# Reading a nanobody interface, mutation by mutation

The surface covered by this nanobody combines charged helical side chains, an exposed aromatic ring and a neighbouring stretch of strand and loop. It belongs to a bacterial protein containing a cysteinyl-tRNA ligase anticodon binding domain. All structures and binding effects here are computed, not measured in a laboratory.

Target sequence: MGQVLGLLPADYAELEEKGGGDLDALMQILIDIRNKLRKEKQFALADEIRDRLKQAGIELKDTPQGTEWKLV

Starting nanobody: QVQLVESGGGSAQPGGSLRLSCAVSGSLDSIIAYGWFRQAPGKQRELVARIYINTGVTNYADSVKGRFTISRDNGWNTVYLQSNSLKPEDSAVYYCNVRKEGPGPGSDYDYWGQGTQVTVSS

Modelled complex:
Amino acid sequence: MGQVLGLLPADYAELEEKGGGDLDALMQILIDIRNKLRKEKQFALADEIRDRLKQAGIELKDTPQGTEWKLV
Amino acid sequence: QVQLVESGGGSAQPGGSLRLSCAVSGSLDSIIAYGWFRQAPGKQRELVARIYINTGVTNYADSVKGRFTISRDNGWNTVYLQSNSLKPEDSAVYYCNVRKEGPGPGSDYDYWGQGTQVTVSS
Repeated sequence: MGQVLGLLPADYAELEEKGGGDLDALMQILIDIRNKLRKEKQFALADEIRDRLKQAGIELKDTPQGTEWKLV
Repeated sequence: QVQLVESGGGSAQPGGSLRLSCAVSGSLDSIIAYGWFRQAPGKQRELVARIYINTGVTNYADSVKGRFTISRDNGWNTVYLQSNSLKPEDSAVYYCNVRKEGPGPGSDYDYWGQGTQVTVSS
């Protein structure tokens, strides 16, 4: 069942749009951990993740559909 | 809804001290953190100090570490900023801030006081 299929154009474009798979994967991990911290009301640690990412040139944007990120 | 009123601002000499107070009224439900921010003419508002209600953890801007201390009363109805070893660079309008948790990501709310002026002579 887990066959490798050819990517749909949208899937390929999404992979390309996220630029560099390693950074995208790392950012998803950080965002997931930050979301868990906020759900557990560990707001100081969640804010620290955002603040340190900003110092490193990465801006988080919290939206109703989830947290996005971009290089700045 | 919260209402915030700052007091304790004024003039100081270099090396002096001021104690700012913020009276917080209204509902304290869902408050994440209390903070002090400041804005000097021609500059953007910057964080000075923050304290988180559930843990008591504090954070400070590097420019004030070791000189400023944020604290509160037992009921979280008053938040203080003890500002020691004041420098001319500390001159600004100081604002009290409360951040409340919203129902999901991107929904936290910030509430601000009207500000109190701190002036340190050069």

Numbering is sequential along each chain, not an antibody scheme. Mutated residues belong to the nanobody, and their contact partners to the target. Each mutant is compared with the parent sequence, the best design so far.

## Mutant 1

What follows from changing arginine 50 to glycine, glutamate 101 to leucine and aspartate 108 to tyrosine? The nanobody's Arg50 lies near the target's Arg50, Glu101 pairs with Lys41 and packs against Phe43, and Asp108 pairs with Arg38.

The mutant is expected to be a much weaker binder, and it has no reliable pose. Losing two salt bridges probably outweighs any relief from repulsion.

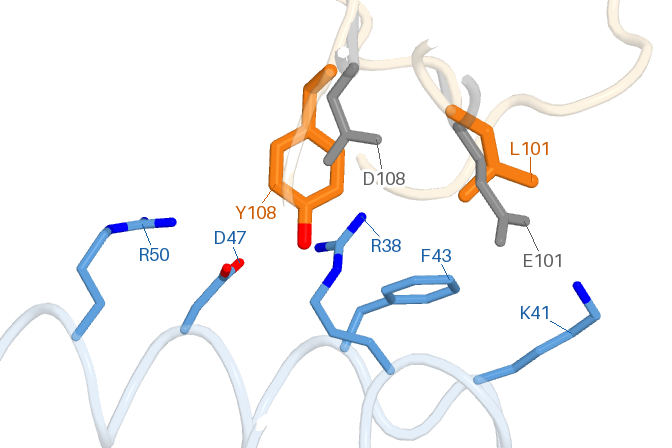
Leu101 and Tyr108 overlaid on the parent pose near Arg38, Lys41 and Phe43, with old side chains gray, new ones orange and target residues blue. Here and below, any dashes link polar atoms that lie close in one sampled model; only those that persist from model to model count as bonds in the text.

## Mutant 2

How about arginine 50 to valine, asparagine 54 to leucine and arginine 99 to phenylalanine? Asn54 hydrogen-bonds to the Lys41 backbone, Arg99 pairs with Asp47, and both arginines lie near the target's Arg50.

The combination is predicted to be strongly deleterious. No dependable complex emerges, perhaps because hydrophobic side chains cannot replace those polar bonds.

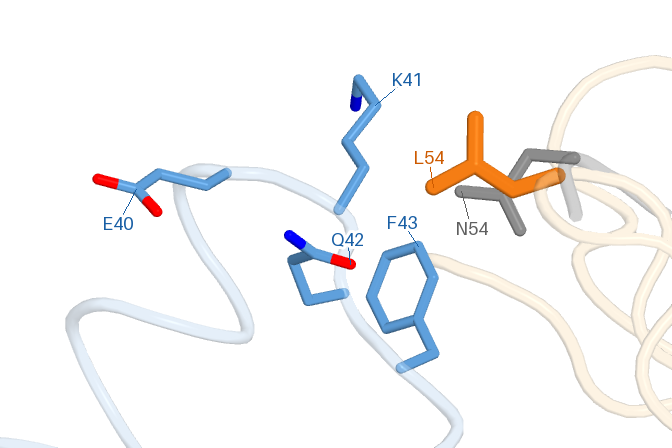
Leu54 overlaid on the parent pose near Lys41.

## Mutant 3

What do isoleucine 53 to valine, arginine 99 to tyrosine and glutamate 101 to methionine do? Ile53 makes no consistent contact, while the others form salt bridges with Asp47 and Lys41, respectively.

A far weaker binder is expected. Its placement is uncertain, plausibly because both charge pairs are gone.

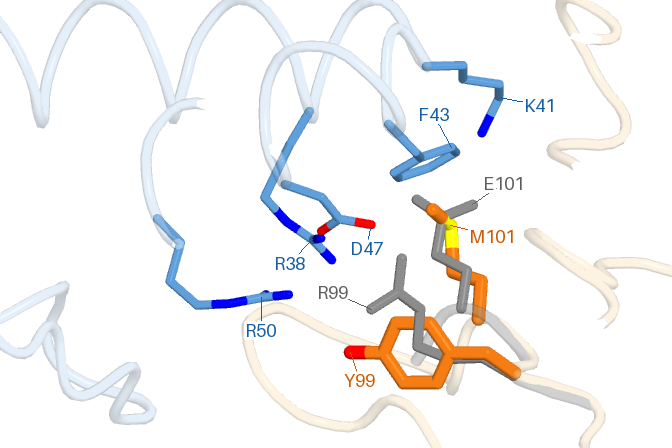
Tyr99 and Met101 overlaid on the parent pose near Lys41 and Asp47.

## Mutant 4

What happens with isoleucine 53 to valine, asparagine 54 to serine and aspartate 108 to glutamate? Ile53 lacks a steady partner, Asn54 bonds to the Lys41 backbone, and Asp108 pairs with Arg38.

This mutant is expected to be a stronger binder and becomes the parent sequence. Ser54 keeps the hydrogen bond, and Val53 still has no steady partner. The longer Glu108 both pairs with and packs against Arg38, although it approaches Asp47. The nanobody's Arg50 leaves its like-charged neighbour, while its Arg99 nears Arg38. Extra packing may help, but no mutation is isolated.

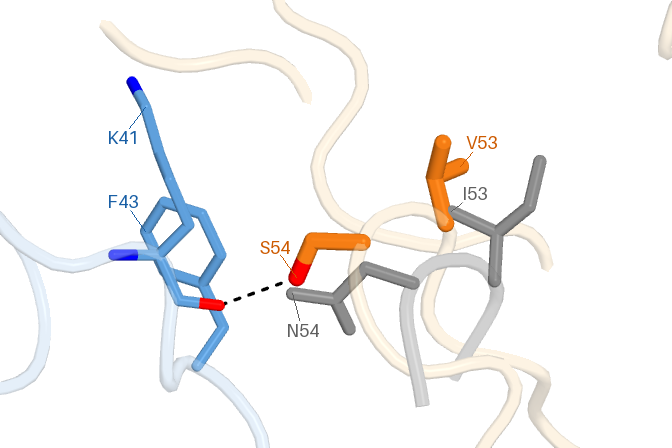
Ser54 and Val53 with the target's Lys41 and Phe43.

## Mutant 5

How do tyrosine 52 to asparagine, glutamate 101 to methionine and proline 105 to glutamine fare? Tyr52 packs against Phe43, Ala44 and Asp47, also hydrogen-bonding to Asp47. Glu101 engages Lys41 and Phe43, and Pro105 grazes Arg38 and Pro64.

Together they are predicted to be highly deleterious. The model cannot place the nanobody reliably, likely reflecting the lost ring and salt bridge.

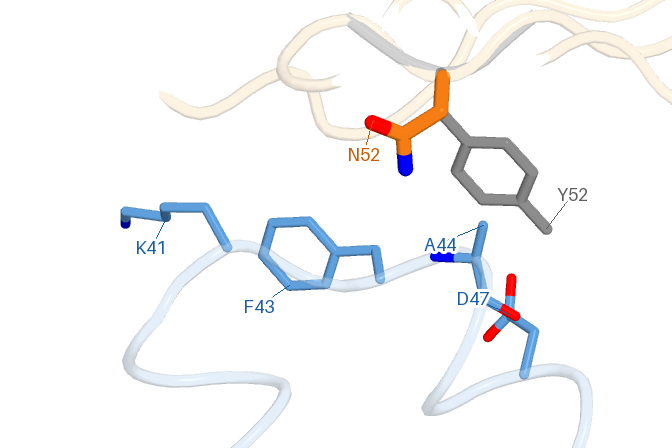
Asn52 overlaid on the parent pose near Phe43, Ala44 and Asp47.

## Mutant 6

What about proline 105 to arginine alone, at a position that brushes Arg38 and Pro64?

The mutation is predicted to be neutral and is not retained. Arg105 is just as peripheral, suggesting that proline is dispensable here. The nanobody's Ser107 gains packing against Pro64, without evident benefit.

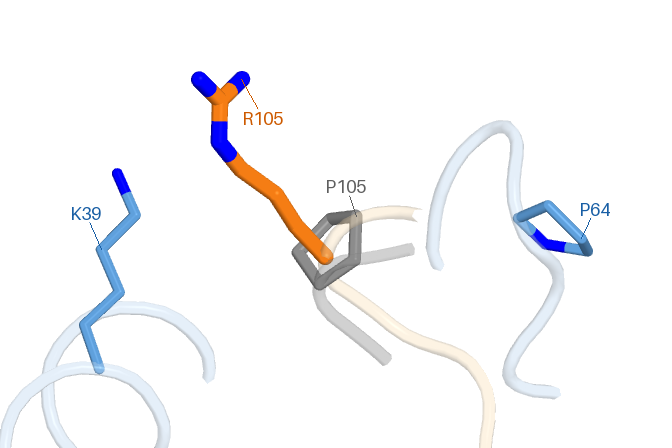
Arg105 with the target's Lys39 and Pro64.

## Mutant 7

What results from arginine 99 to lysine with serine 107 to aspartate? Arg99 pairs with Asp47 near the target's Arg38 and Arg50, while Ser107 skims Arg38.

The pair is expected to make a much weaker binder. Lys99 holds no steady contact, and Asp107 remains marginal. Lysine may lack the reach and bonding geometry of arginine, though the aspartate could also contribute.

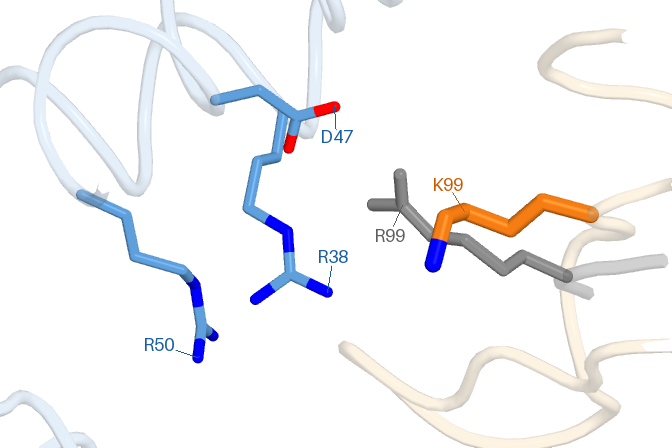
Lys99 with the target's Arg38, Asp47 and Arg50.

## Mutant 8

What is the effect of tyrosine 52 to methionine, glutamate 101 to aspartate and glycine 106 to tyrosine? Tyr52 covers Phe43, Ala44 and Asp47, Glu101 meets Lys41 and Phe43, and Gly106 lightly touches Arg38 and Asp62.

The predicted effect is severely deleterious, and no credible pose is found. Methionine lacks tyrosine's hydroxyl and aspartate has less reach than glutamate, so either could matter.

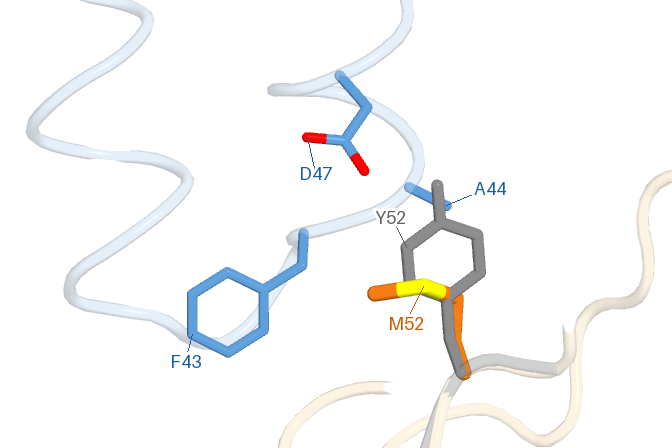
Met52 overlaid on the parent pose near Phe43, Ala44 and Asp47.

## Mutant 9

What comes of isoleucine 32 to valine, proline 105 to valine and serine 107 to aspartate? Ile32 packs against Phe43, Pro105 brushes Arg38 and Pro64, and Ser107 grazes Arg38.

This is expected to be a far weaker binder. Val32 still meets Phe43, Val105 skims Thr63, and Asp107 skims Arg38. The nanobody's Gly106 even gains a backbone hydrogen bond to Arg38, so the contacts do not explain the decline.

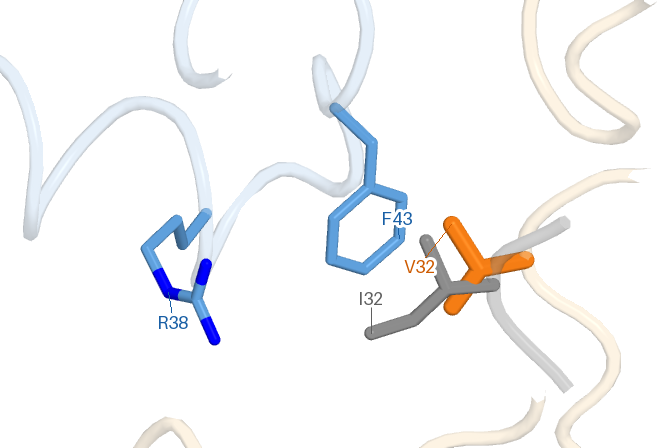
Val32 with the target's Arg38 and Phe43.

## Mutant 10

How does the nanobody respond to proline 105 to glutamate and glycine 106 to serine? Both old residues only brush Arg38, with Pro105 also near Pro64 and Gly106 near Asp62.

The pair is predicted to be beneficial and enters the parent sequence. Glu105 forms a salt bridge with Lys39. Ser106 hydrogen-bonds to Thr67, makes a backbone hydrogen bond with Arg38, and packs against Asp62 and Gly66. The nanobody's Ser107 settles against Thr63 and Pro64. A loosely engaged part of CDR3, the third binding loop, seems to gain a foothold.

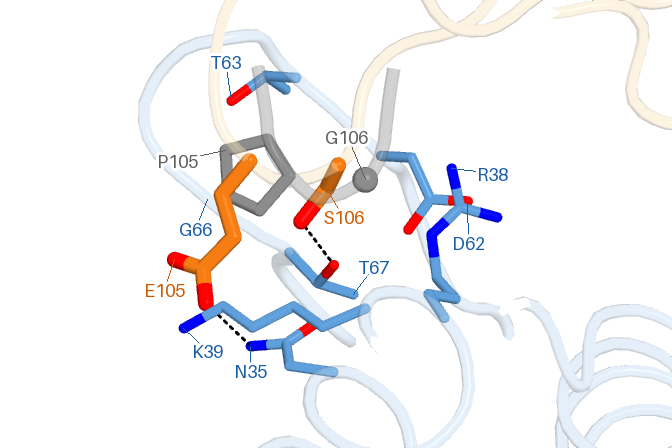
Glu105 and Ser106 with the target's Arg38, Lys39, Asp62 and Thr67.

## Mutant 11

What about serine 106 to threonine with glutamate 108 to tyrosine? Ser106 bonds to Arg38 and Thr67, and Glu108 pairs with Arg38.

A much weaker binder is expected, with no trustworthy pose. The missing salt bridge is a likely cause, though threonine's extra methyl group might also interfere.

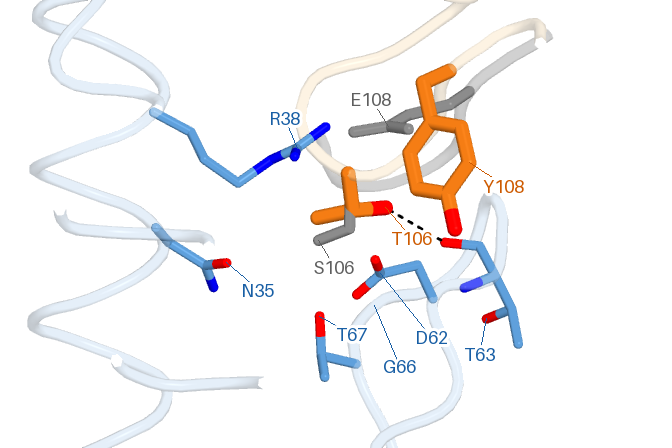
Thr106 and Tyr108 overlaid on the parent pose near Arg38 and Thr67.

## Mutant 12

What if serine 54 goes to isoleucine and glutamate 101 to isoleucine? Ser54 bonds to the backbone of Lys41, while Glu101 pairs with its side chain and touches Phe43.

These mutations are predicted to be strongly deleterious. Docking becomes uncertain, probably because neither isoleucine offers Lys41 a polar partner.

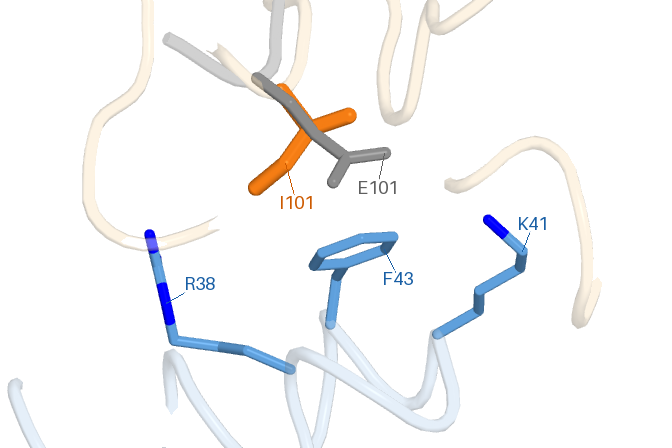
Ile101 overlaid on the parent pose near Lys41 and Phe43.

## Mutant 13

How do glutamate 101 to phenylalanine, serine 106 to tyrosine and serine 107 to glycine compare? Glu101 contacts Lys41 and Phe43, Ser106 bonds to Arg38 and Thr67, and Ser107 rests on Thr63 and Pro64.

The mutant is expected to be a far weaker binder. Phe101 keeps the Phe43 packing without the salt bridge. Tyr106 lies against Asn35, Gln65 and Gly66, keeping the Arg38 bond but not the Thr67 bond, and Gly107 makes only glancing contact. Added bulk apparently cannot offset these losses.

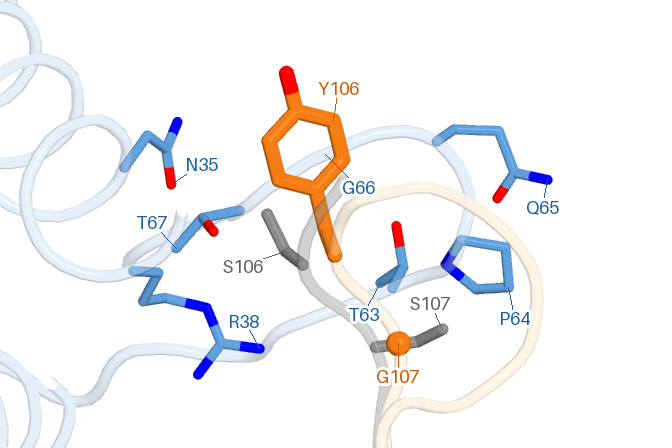
Tyr106 and Gly107 with the target's Asn35, Pro64, Gln65 and Gly66.

## Mutant 14

What follows from serine 106 to glutamate and serine 107 to aspartate? Ser106 bonds to Arg38 and Thr67 beside Asp62, and Ser107 packs against Thr63 and Pro64.

A weaker binder is expected. Glu106 hydrogen-bonds to Asn35 and Thr67 but loses the Arg38 bond, and Asp62 may repel it. Asp107 packs only against Pro64.

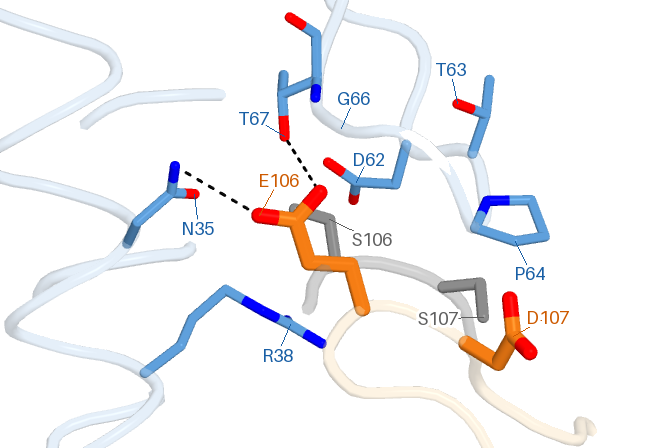
Glu106 and Asp107 with the target's Asn35, Asp62, Pro64 and Thr67.

## Mutant 15

What does isoleucine 32 to tryptophan do at a position that packs against Phe43?

It is predicted to be highly deleterious, leaving no reliable pose. The large ring system probably overfills the space.

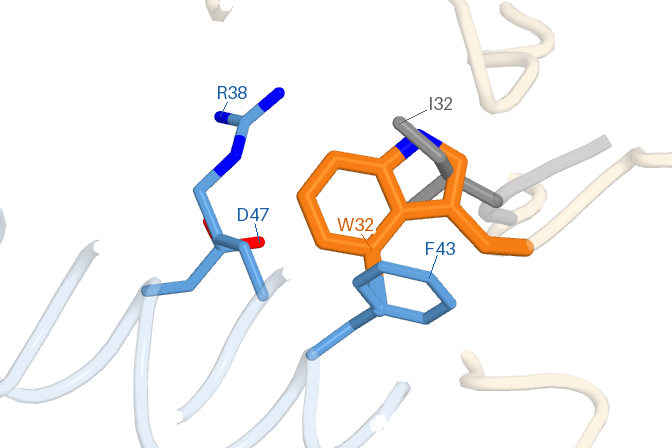
Trp32 overlaid on the parent pose near Phe43.

## Mutant 16

What does serine 107 to histidine do at a position resting on Thr63 and Pro64?

The mutation is predicted to be beneficial and joins the parent sequence. His107 keeps both partners, while the nanobody's Glu105 gains a backbone hydrogen bond with Arg38 and its Ser106 bonds to Asp62. The ring may seat the loop more snugly.

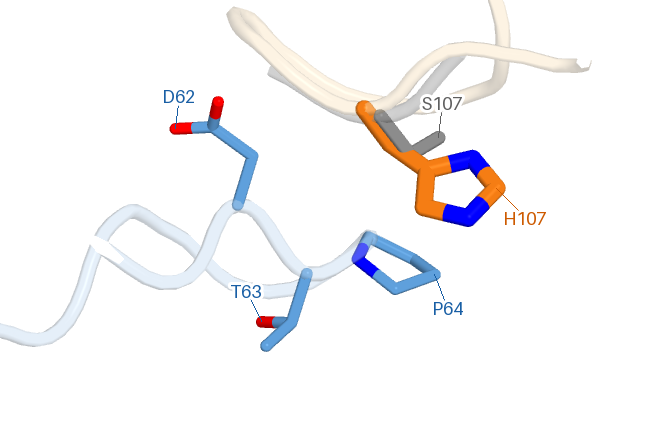
His107 with the target's Asp62, Thr63 and Pro64.

## Mutant 17

How does tyrosine 52 to phenylalanine fare? Tyr52 packs against Phe43, Ala44 and Asp47 and hydrogen-bonds to Asp47.

The result is expected to be a much weaker binder. Phe52 preserves the packing but loses the hydrogen bond, and a new salt bridge from the nanobody's Arg50 to Asp47 does not compensate. Because only the hydroxyl is removed, its bond appears crucial.

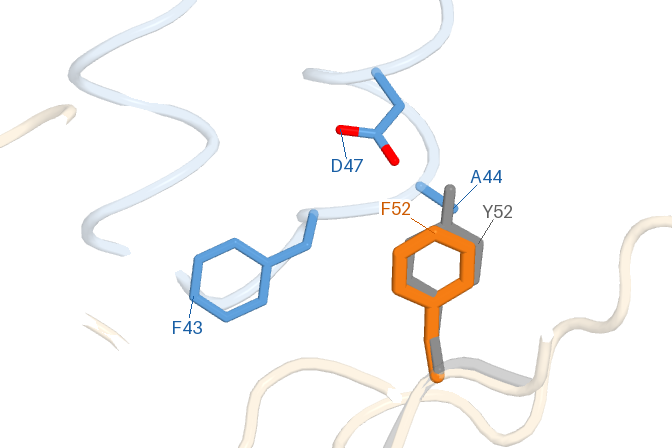
Phe52 with the target's Phe43, Ala44 and Asp47.

## Mutant 18

What happens with proline 103 to leucine, where the proline packs against Pro64?

The change is predicted to be deleterious. Leu103 scarcely reaches Pro64, and the nanobody's Ser106 loses its bond to Asp62. Proline's rigidity may help shape the loop.

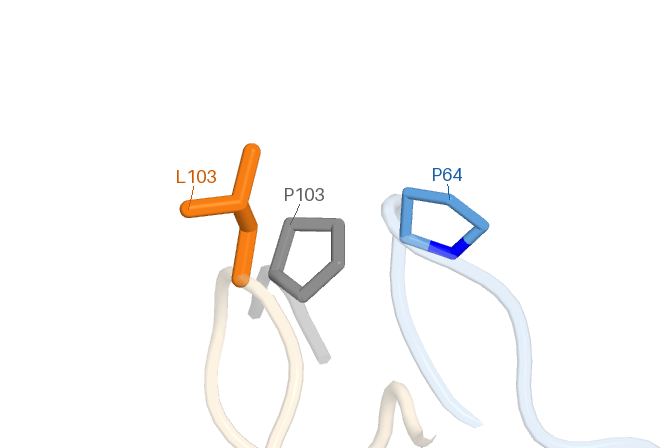
Leu103 with the target's Pro64.

## What this target wants

Mutant 16 is the best design, expected to be a far stronger binder than the start. It carries Val53, Ser54, Glu105, Ser106, His107 and Glu108.

Final nanobody: QVQLVESGGGSAQPGGSLRLSCAVSGSLDSIIAYGWFRQAPGKQRELVARIYVSTGVTNYADSVKGRFTISRDNGWNTVYLQSNSLKPEDSAVYYCNVRKEGPGESHEYDYWGQGTQVTVSS

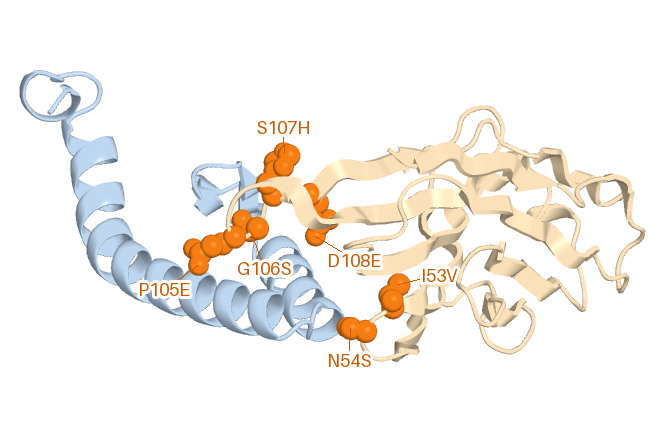
The final complex, with the target pale blue, the nanobody pale orange and side chains that differ from the start as orange spheres.

Against the target's Phe43, Ala44 and Asp47, the predictions favor a nanobody with moderately sized Ile32 and Val57, and Tyr52 complete with its hydroxyl. They also favor matched charges: Arg99 for the target's Asp47, Glu101 for its Lys41 and Glu108 for its Arg38. A small polar residue at nanobody position 54 suits the Lys41 backbone.

In CDR3, they favor Pro103 and His107 against the target's Pro64, and Ser106 bonding to its Arg38, Asp62 and Thr67. Glu105, in the final model, hydrogen-bonds to the target's Asn35 and Arg38.

The predictions disfavor tryptophan at 32, phenylalanine at 52 and leucine at 103. Trading salt bridges for hydrophobic bulk and placing aspartate at 107 also look best avoided, although those mutations appear only in combinations.